Mutational analysis of a minibinder against a Lactobacillus HicB family antitoxin

The binder covers a mixed surface on its target, a HicB family antitoxin from a type II toxin-antitoxin system of Lactobacillus. Exposed strands present valine and tyrosine side chains beside a cluster of acidic residues, and a glutamine-glycine loop lies next to a helix bearing aspartate, tryptophan and valine. Every structure here is predicted, and every binding outcome is inferred from those predictions rather than measured.

Target sequence: MIGWMVAYIIMKNYPVIAKEYDDDGHYFVVTSPNVQGMVVEGDTLDEAIEEASYDIADWFEVKGKIENAVDPSDWYLEDDEKLAYVPVNLINFYKKYGEAEEQ

Starting binder, 81 residues: MTEAQRRVARLARARGERFPDLYEAIKDLPFDTVEAVLRNYERGIRLIRRAFADASPEEVEFAIDTLRLMIVDMLRILRRQ

This is the structural model for those sequences.
Amino acid sequence: MIGWMVAYIIMKNYPVIAKEYDDDGHYFVVTSPNVQGMVVEGDTLDEAIEEASYDIADWFEVKGKIENAVDPSDWYLEDDEKLAYVPVNLINFYKKYGEAEEQ
Amino acid sequence: MTEAQRRVARLARARGERFPDLYEAIKDLPFDTVEAVLRNYERGIRLIRRAFADASPEEVEFAIDTLRLMIVDMLRILRRQ
Repeated sequence: MIGWMVAYIIMKNYPVIAKEYDDDGHYFVVTSPNVQGMVVEGDTLDEAIEEASYDIADWFEVKGKIENAVDPSDWYLEDDEKLAYVPVNLINFYKKYGEAEEQ
Repeated sequence: MTEAQRRVARLARARGERFPDLYEAIKDLPFDTVEAVLRNYERGIRLIRRAFADASPEEVEFAIDTLRLMIVDMLRILRRQ
């Protein structure tokens, strides 16, 4: 039970853009204006979100800081795009840089 | 078509929609060549993120754009063979 509480504390929901495709079967591609160069895909939205979570976590580790996303209400979404949230696991970030929010 | 080839094709289309110069450079190449190009592009993006970790988002994006243009130019040169 305590381990579950710690896991939830170290997760961050990060906004991304999901686009649905049907040109080679049905699949999803995830990008974000806040994560330069990220383009990931999956057979389902959940799989694409999972791939995005690894890329975003790596990006935070490379930066050495956890960036808040720019407010997604300013994003222009096309008809086949939608806002999605990626649960990003920060455990490796905190292991590398120590605990930034000790309580 | 293998699962890896399917993933490569999907990524090529998705990146090509955002960058028509890249699409035009890769659209007629064999899958193995497209796979190699995209892998090196992805690796280059990760290297740029590390090299520009303290830079602004605009500077990172410019560096990634420069990498894309270099890849496109290299592919255009190779097409004459």

In the starting model, binder helix 1 lies across the strands and the acidic cluster, helix 3 meets the target's Q36–G37 loop and the neighbouring helix, and helix 4 rests against target Q36. All mutations are in the binder. Each variant is built on and compared with the baseline, the best design up to that point.

1. L11→Y is predicted to bind far more weakly than the starting design. In helix 1, L11 sits against target strand residues V39, V40 and E41, whereas the tyrosine variant cannot be placed reliably on the target. The site probably suits a compact aliphatic side chain and lacks room for a ring with a polar tip. Leucine stays.

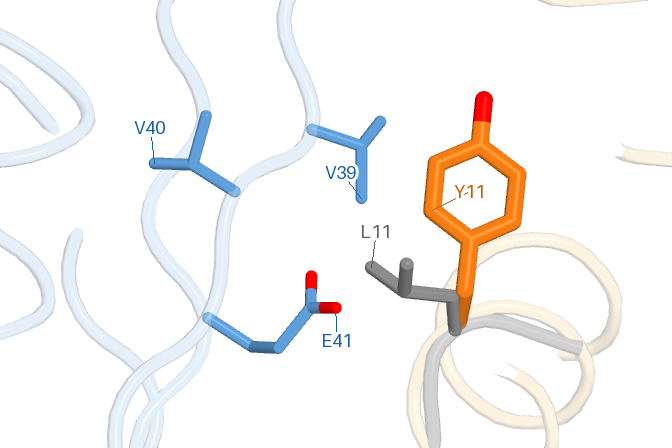
L11→Y beside target V39, V40 and E41, with the old side chain in gray, the new one in orange and target residues in blue. Only one of the repeated predictions is pictured each time, with dashes for its possible hydrogen bonds; only those that persist from model to model count as bonds in the text.

2. With E3→R/M74→L, the modelled interaction gets stronger. E3 in helix 1 places a negative charge near target D43, and arginine turns that repulsion into a salt bridge. Position 74 in helix 4 makes no persistent target contact with either side chain. The charge reversal is the likelier cause, although the mutations are not tested separately. Both enter the baseline.

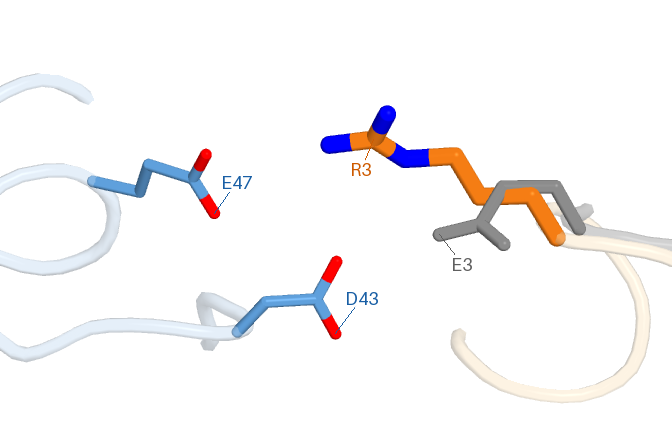
E3→R with target D43 and E47.

3. R13→L scores far below the baseline and is dropped. R13 in helix 1 lies against target D23 and forms salt bridges with D23 and D24 in that acidic loop. Leucine offers these carboxylates neither charge nor hydrogen bonds, which may explain why the prediction finds no dependable binding mode.

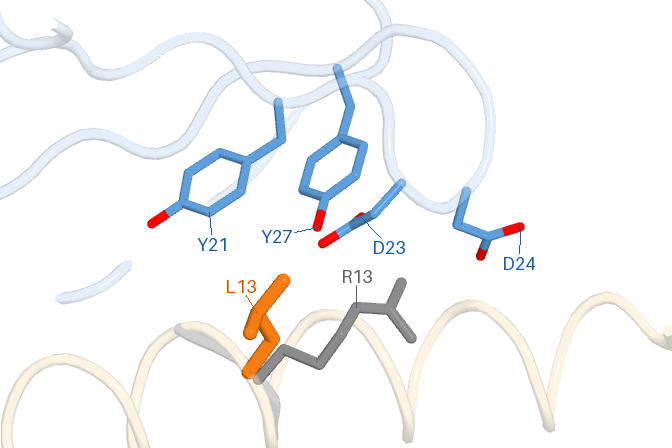
R13→L, overlaid on the earlier design's pose, with target Y21, D23, D24 and Y27.

4. R13→Q/I45→V is predicted to diminish binding sharply. Glutamine is polar but cannot reproduce the ion pairing of R13 with target D23 and D24. In helix 3, valine shortens the side chain that covers target G37. The binder's placement becomes uncertain, and either change could contribute, so neither is kept.

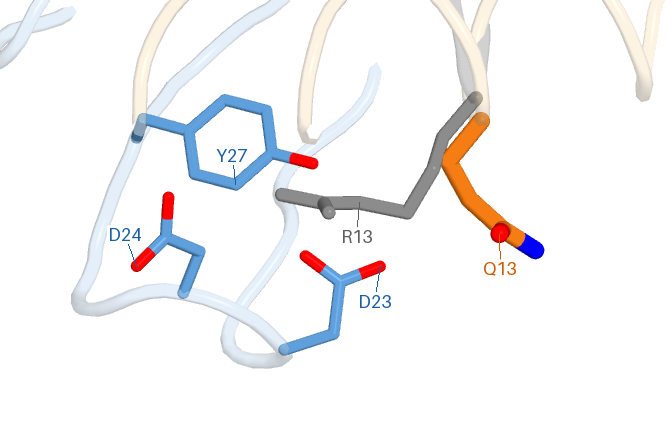
R13→Q, superimposed on the earlier pose, near target D23, D24 and Y27.

5. R15→L/R18→W underperforms in silico. Both positions are in helix 1. Leucine preserves the contact of R15 with target V39 but gives up its hydrogen bond to the G37 backbone. Tryptophan still touches target T31, without the hydrogen bond that R18 makes there. The cost could lie in the lost polar contacts or in the fit of the new side chains. The baseline is unchanged.

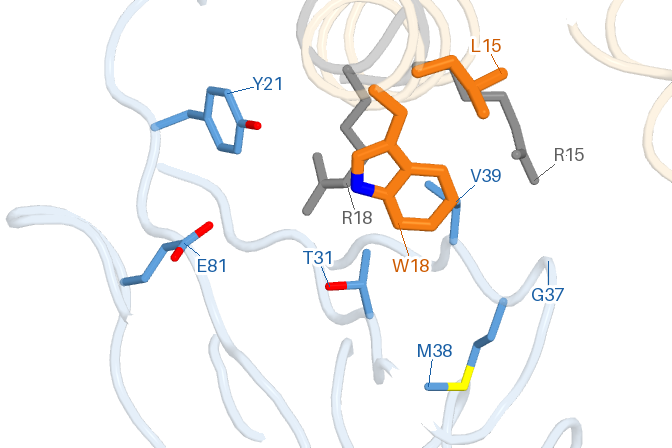
R15→L/R18→W among target residues including Y21, T31, G37 and V39.

6. I64→L is predicted to bind more tightly and becomes the baseline. Both isomers rest against target Q36 from helix 4, so moving the branch point may simply improve the fit to the loop. Elsewhere, binder E17 gains packing against target Y21, while binder R13 loses its salt bridge to target D24.

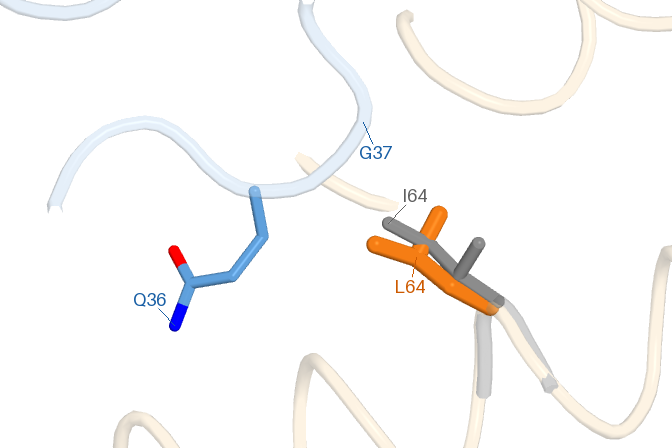
I64→L next to target Q36 and G37.

7. R15→Y/R49→L makes the modelled interaction much weaker. In the baseline, R15 touches target V39 and hydrogen-bonds to the G37 backbone. R49 in helix 3 donates a hydrogen bond to the backbone of target Q36, pairs with D55 and lies against W59. Leucine could supply only the nonpolar part of that arrangement. The variant has no well-defined docked position, and this pair alone cannot show which mutation is responsible. It is set aside.

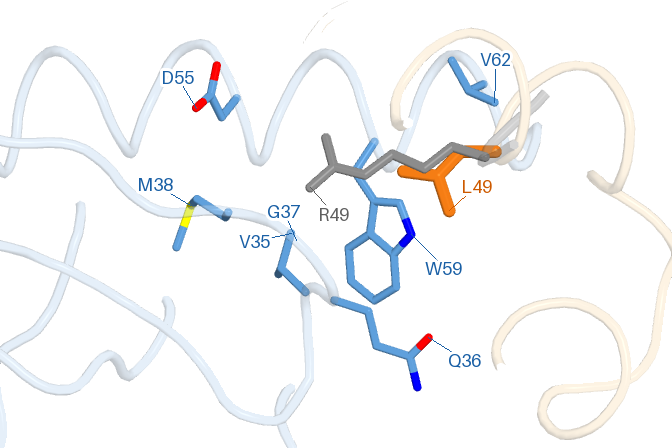
R49→L with nearby target residues, including Q36, D55, W59 and V62.

8. R13→M/R49→M falls far below the baseline in silico and is discarded. R13 now pairs with target D23 and hydrogen-bonds to Y27, while R49 links target Q36, D55 and W59. Methionine retains much of arginine's length and flexibility, yet no reliable complex emerges. This suggests that reach without the charged head is insufficient at one or both sites.

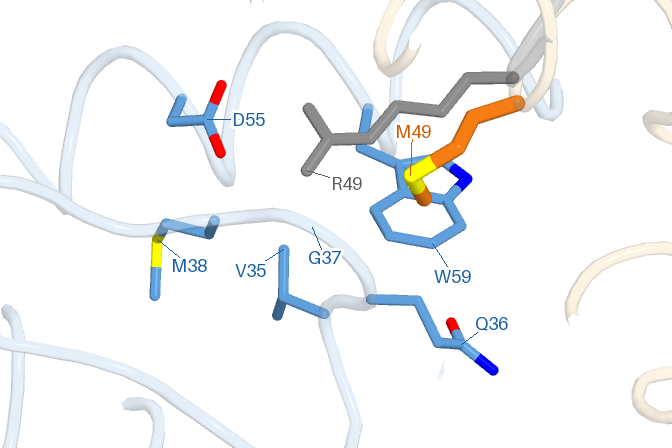
R49→M, placed on the earlier pose, with target Q36, D55 and W59.

9. For R10→L/R49→K, predicted binding is far weaker. R10 in helix 1 occupies the middle of the acidic cluster, forming salt bridges with target D24, E41 and D43, hydrogen-bonding to the D24 backbone and lying against Y27 and E41. Leucine cannot make those polar contacts. Lysine at 49 keeps the charge but lacks the flat guanidinium group. The binding mode is unresolved, and both arginines stay.

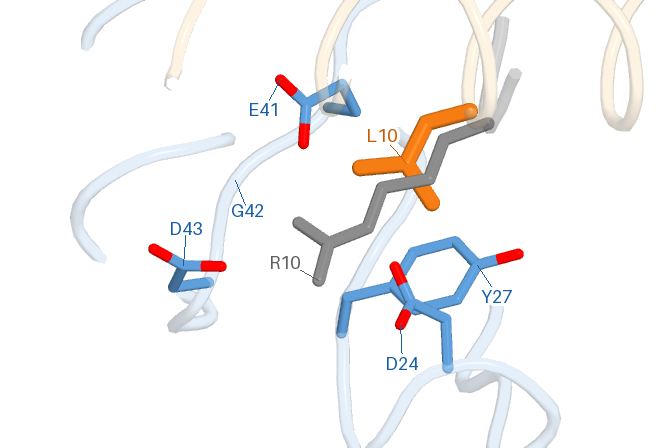
R10→L, overlaid on the earlier pose, amid target D24, Y27, E41 and D43.

10. R10→K/R46→T underperforms by a wide margin in silico and is not retained. The model no longer settles on a bound arrangement. Lysine may be unable to span target D24, E41 and D43 as arginine's broader head does. R46 in helix 3 has no stable target contact, but a threonine there removes positive charge and could weaken the helix, so the cause remains open.

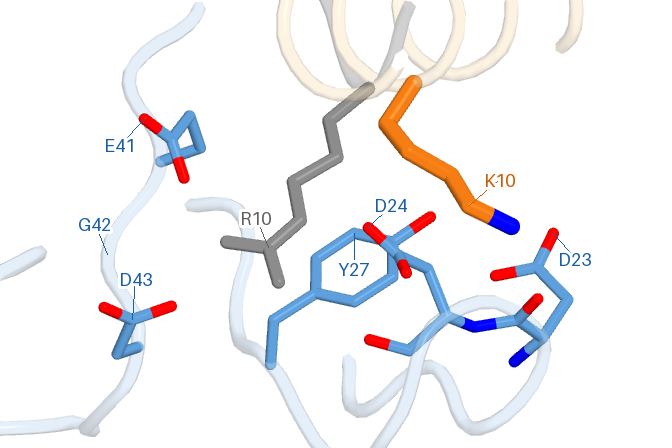
R10→K, superimposed on the earlier pose, with target D24, Y27, E41 and D43.

11. R49→I is predicted to diminish binding greatly. Isoleucine can neither pair with target D55 nor reach the Q36 backbone with a side-chain hydrogen bond, and its branched shape may fit W59 poorly. No trustworthy placement results. This single mutation shows that replacing R49 can be enough to disrupt the modelled complex, so arginine is kept.

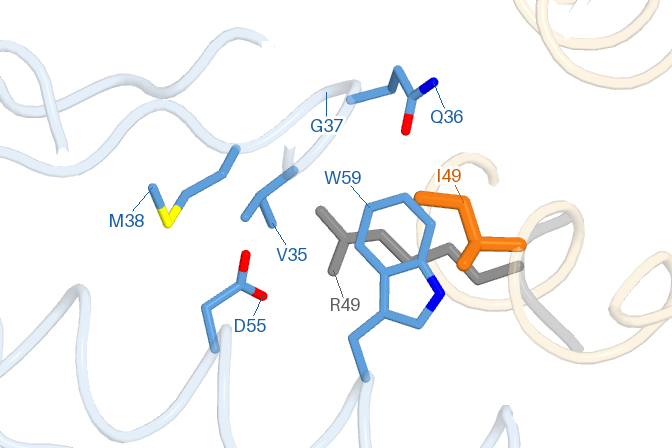
R49→I, set on the earlier pose, beside target Q36, D55 and W59.

12. R15→Y/R39→E outperforms the baseline in silico, and both mutations are carried forward. Tyrosine lies against target V39 without the former hydrogen bond to G37, so that bond is dispensable here. Position 39 in the binder's helix 3 has no lasting target contact before or after. Binder R18 gains packing against target T31, while binder R6 and L11 lose packing against target D24 and V40, respectively. An aromatic face may suit the exposed valine, but neither mutation is isolated. The result also points to R49→L as the likelier problem in variant 7.

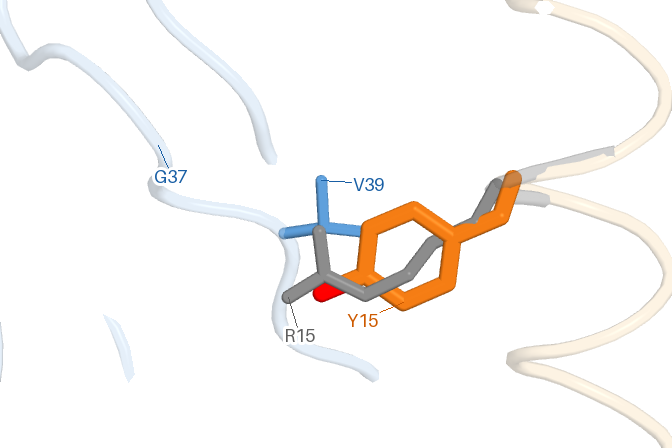
R15→Y with target G37 and V39.

13. F62→Q/L64→I scores below the new baseline and is dropped. Both sites lie in helix 4. Position 64 still touches target Q36, neither residue at 62 engages the target consistently, and binder R6 regains packing against target D24. Undoing variant 6 may contribute, as may the loss of a phenylalanine that could support the binder's own fold.

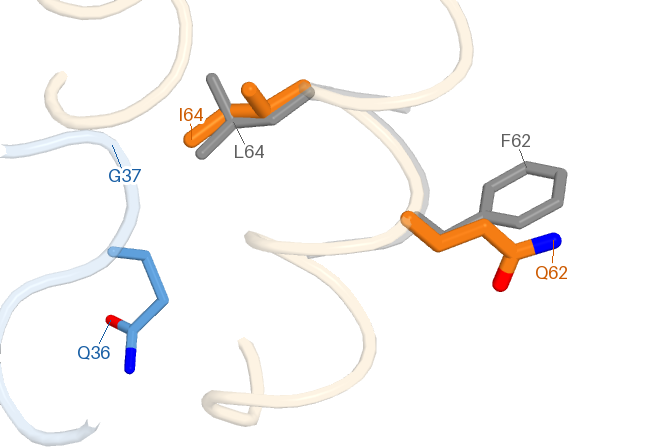
F62→Q/L64→I with target Q36 and G37.

14. With A12→L/F62→Q, the modelled interaction becomes much weaker. Neither site holds a steady contact with the target in either form. Even so, binder R3 loses a salt bridge it has by now formed with target E41, and binder L11 loses contact with target V39. Added bulk in helix 1 or altered packing around helix 4 may disturb the interface indirectly. The baseline stands.

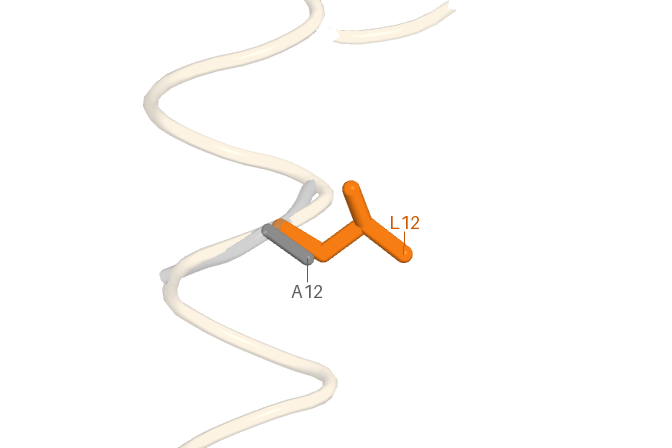
A12→L, with no target residue near enough to be drawn.

15. V34→P leaves predicted binding about the same and is not adopted. Neither residue at this helix 3 site makes a sustained target contact, but the binder shifts. Its R3 exchanges target E41 for E47 as a salt-bridge partner, and its R7 gains a salt bridge and a backbone hydrogen bond with target E41. Binder R13 and E17 lose packing against target Y21. These gains and losses may roughly cancel.

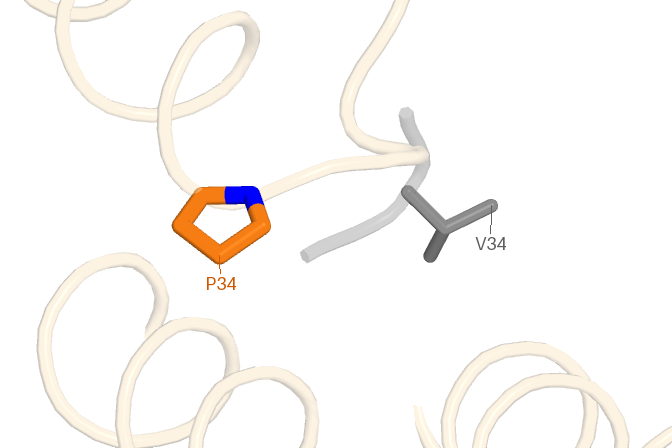
V34→P, with the old binder overlaid on the new pose and no target residue close enough to show.

16. R50→M/L64→H is predicted to bind far more weakly and is rejected. Methionine in helix 3 preserves the contact with target V62, and histidine still meets target Q36. However, binder R49 loses its hydrogen bond to the Q36 backbone, and binder A53 moves from target V62 to K63. A polar ring at 64 may unsettle the fit around the loop, although the change at 50 could also matter.

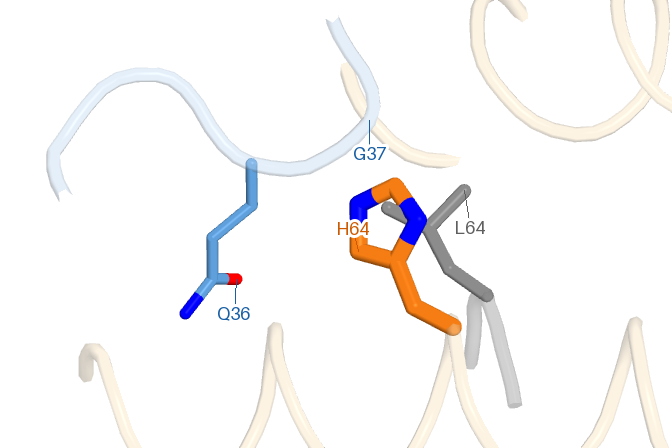
L64→H beside target Q36 and G37.

17. R43→E/F62→Q scores far below the baseline, which is retained. Neither binder position 43, in helix 3, nor position 62 contacts the target steadily, so the contacts do not explain the result. F62→Q also appears in variants 13 and 14, making it a suspect, but it is never tested alone.

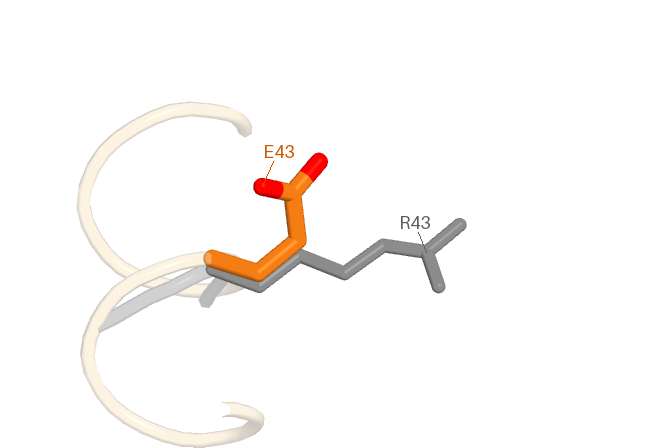
R43→E, with no target residue within drawing range.

18. L11→D/F52→E severely weakens the modelled interaction. L11 rests on target V39 and E41, whereas F52 in helix 3 only grazes target W59. The variant cannot be docked with confidence. Aspartate would remove nonpolar packing and put a negative charge beside target E41, consistent with the preference for leucine in variant 1, though F52→E may add to the loss. Neither is kept.

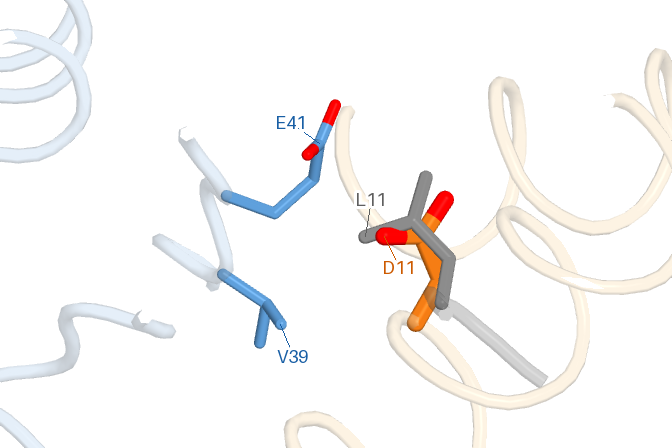
L11→D, overlaid on the earlier pose, with target V39 and E41.

19. E61→D/L64→I scores about level with the baseline and does not replace it. In helix 4, the shorter aspartate only brushes target Q36, against which E61 packs, while isoleucine maintains the contact from position 64. Alongside variant 6, this suggests that the advantage of leucine over isoleucine depends on neighbouring residues.

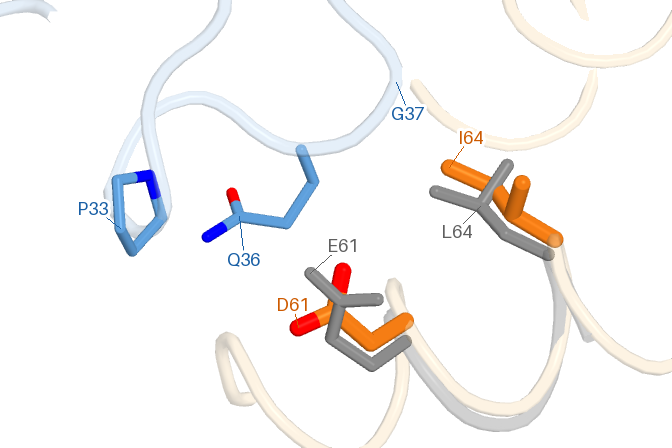
E61→D/L64→I near target P33, Q36 and G37.

The best design overall is variant 12, which carries E3→R/R15→Y/R39→E/I64→L/M74→L. It is predicted to bind far more tightly than the starting design, and its interface is modelled with confidence.

Final sequence: MTRAQRRVARLARAYGERFPDLYEAIKDLPFDTVEAVLENYERGIRLIRRAFADASPEEVEFALDTLRLMIVDLLRILRRQ

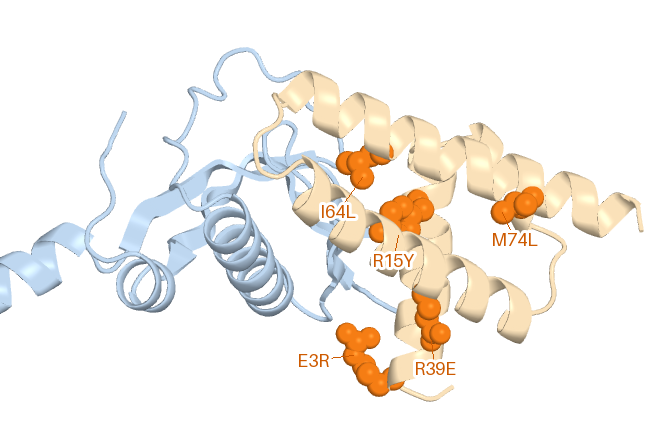
The whole final complex, with the target in pale blue, the binder in pale orange and side chains that differ from the start as orange spheres.

Against this target, the predictions favor arginines along helix 1 facing the acidic cluster: binder R10 at target E41 and D43, R13 at target D23, and probably R3 near target E41. The strands are best matched by nonpolar surfaces, with binder L11 and Y15 on target V39. Binder A14 on target V29 and binder E17 at target K19 and Y21 extend this face but are never varied, and binder R18 reaches target Y21 and T31.

On the other side of the site, the predictions favor arginine at binder position 49, where it joins the target's Q36 backbone, D55 and W59. Aliphatic side chains cover the target loop, with binder I45 on G37 and binder V60 and L64 on Q36, while binder R50 and A53 meet target V62.

The clearest changes to avoid are aliphatic replacements for binder R13 or R49 and tyrosine at 11. Paired mutations also argue, less directly, against lysine at 10 or 49, aspartate at 11, histidine at 64 and glutamine in place of F62, even though F62 has no steady contact with the target.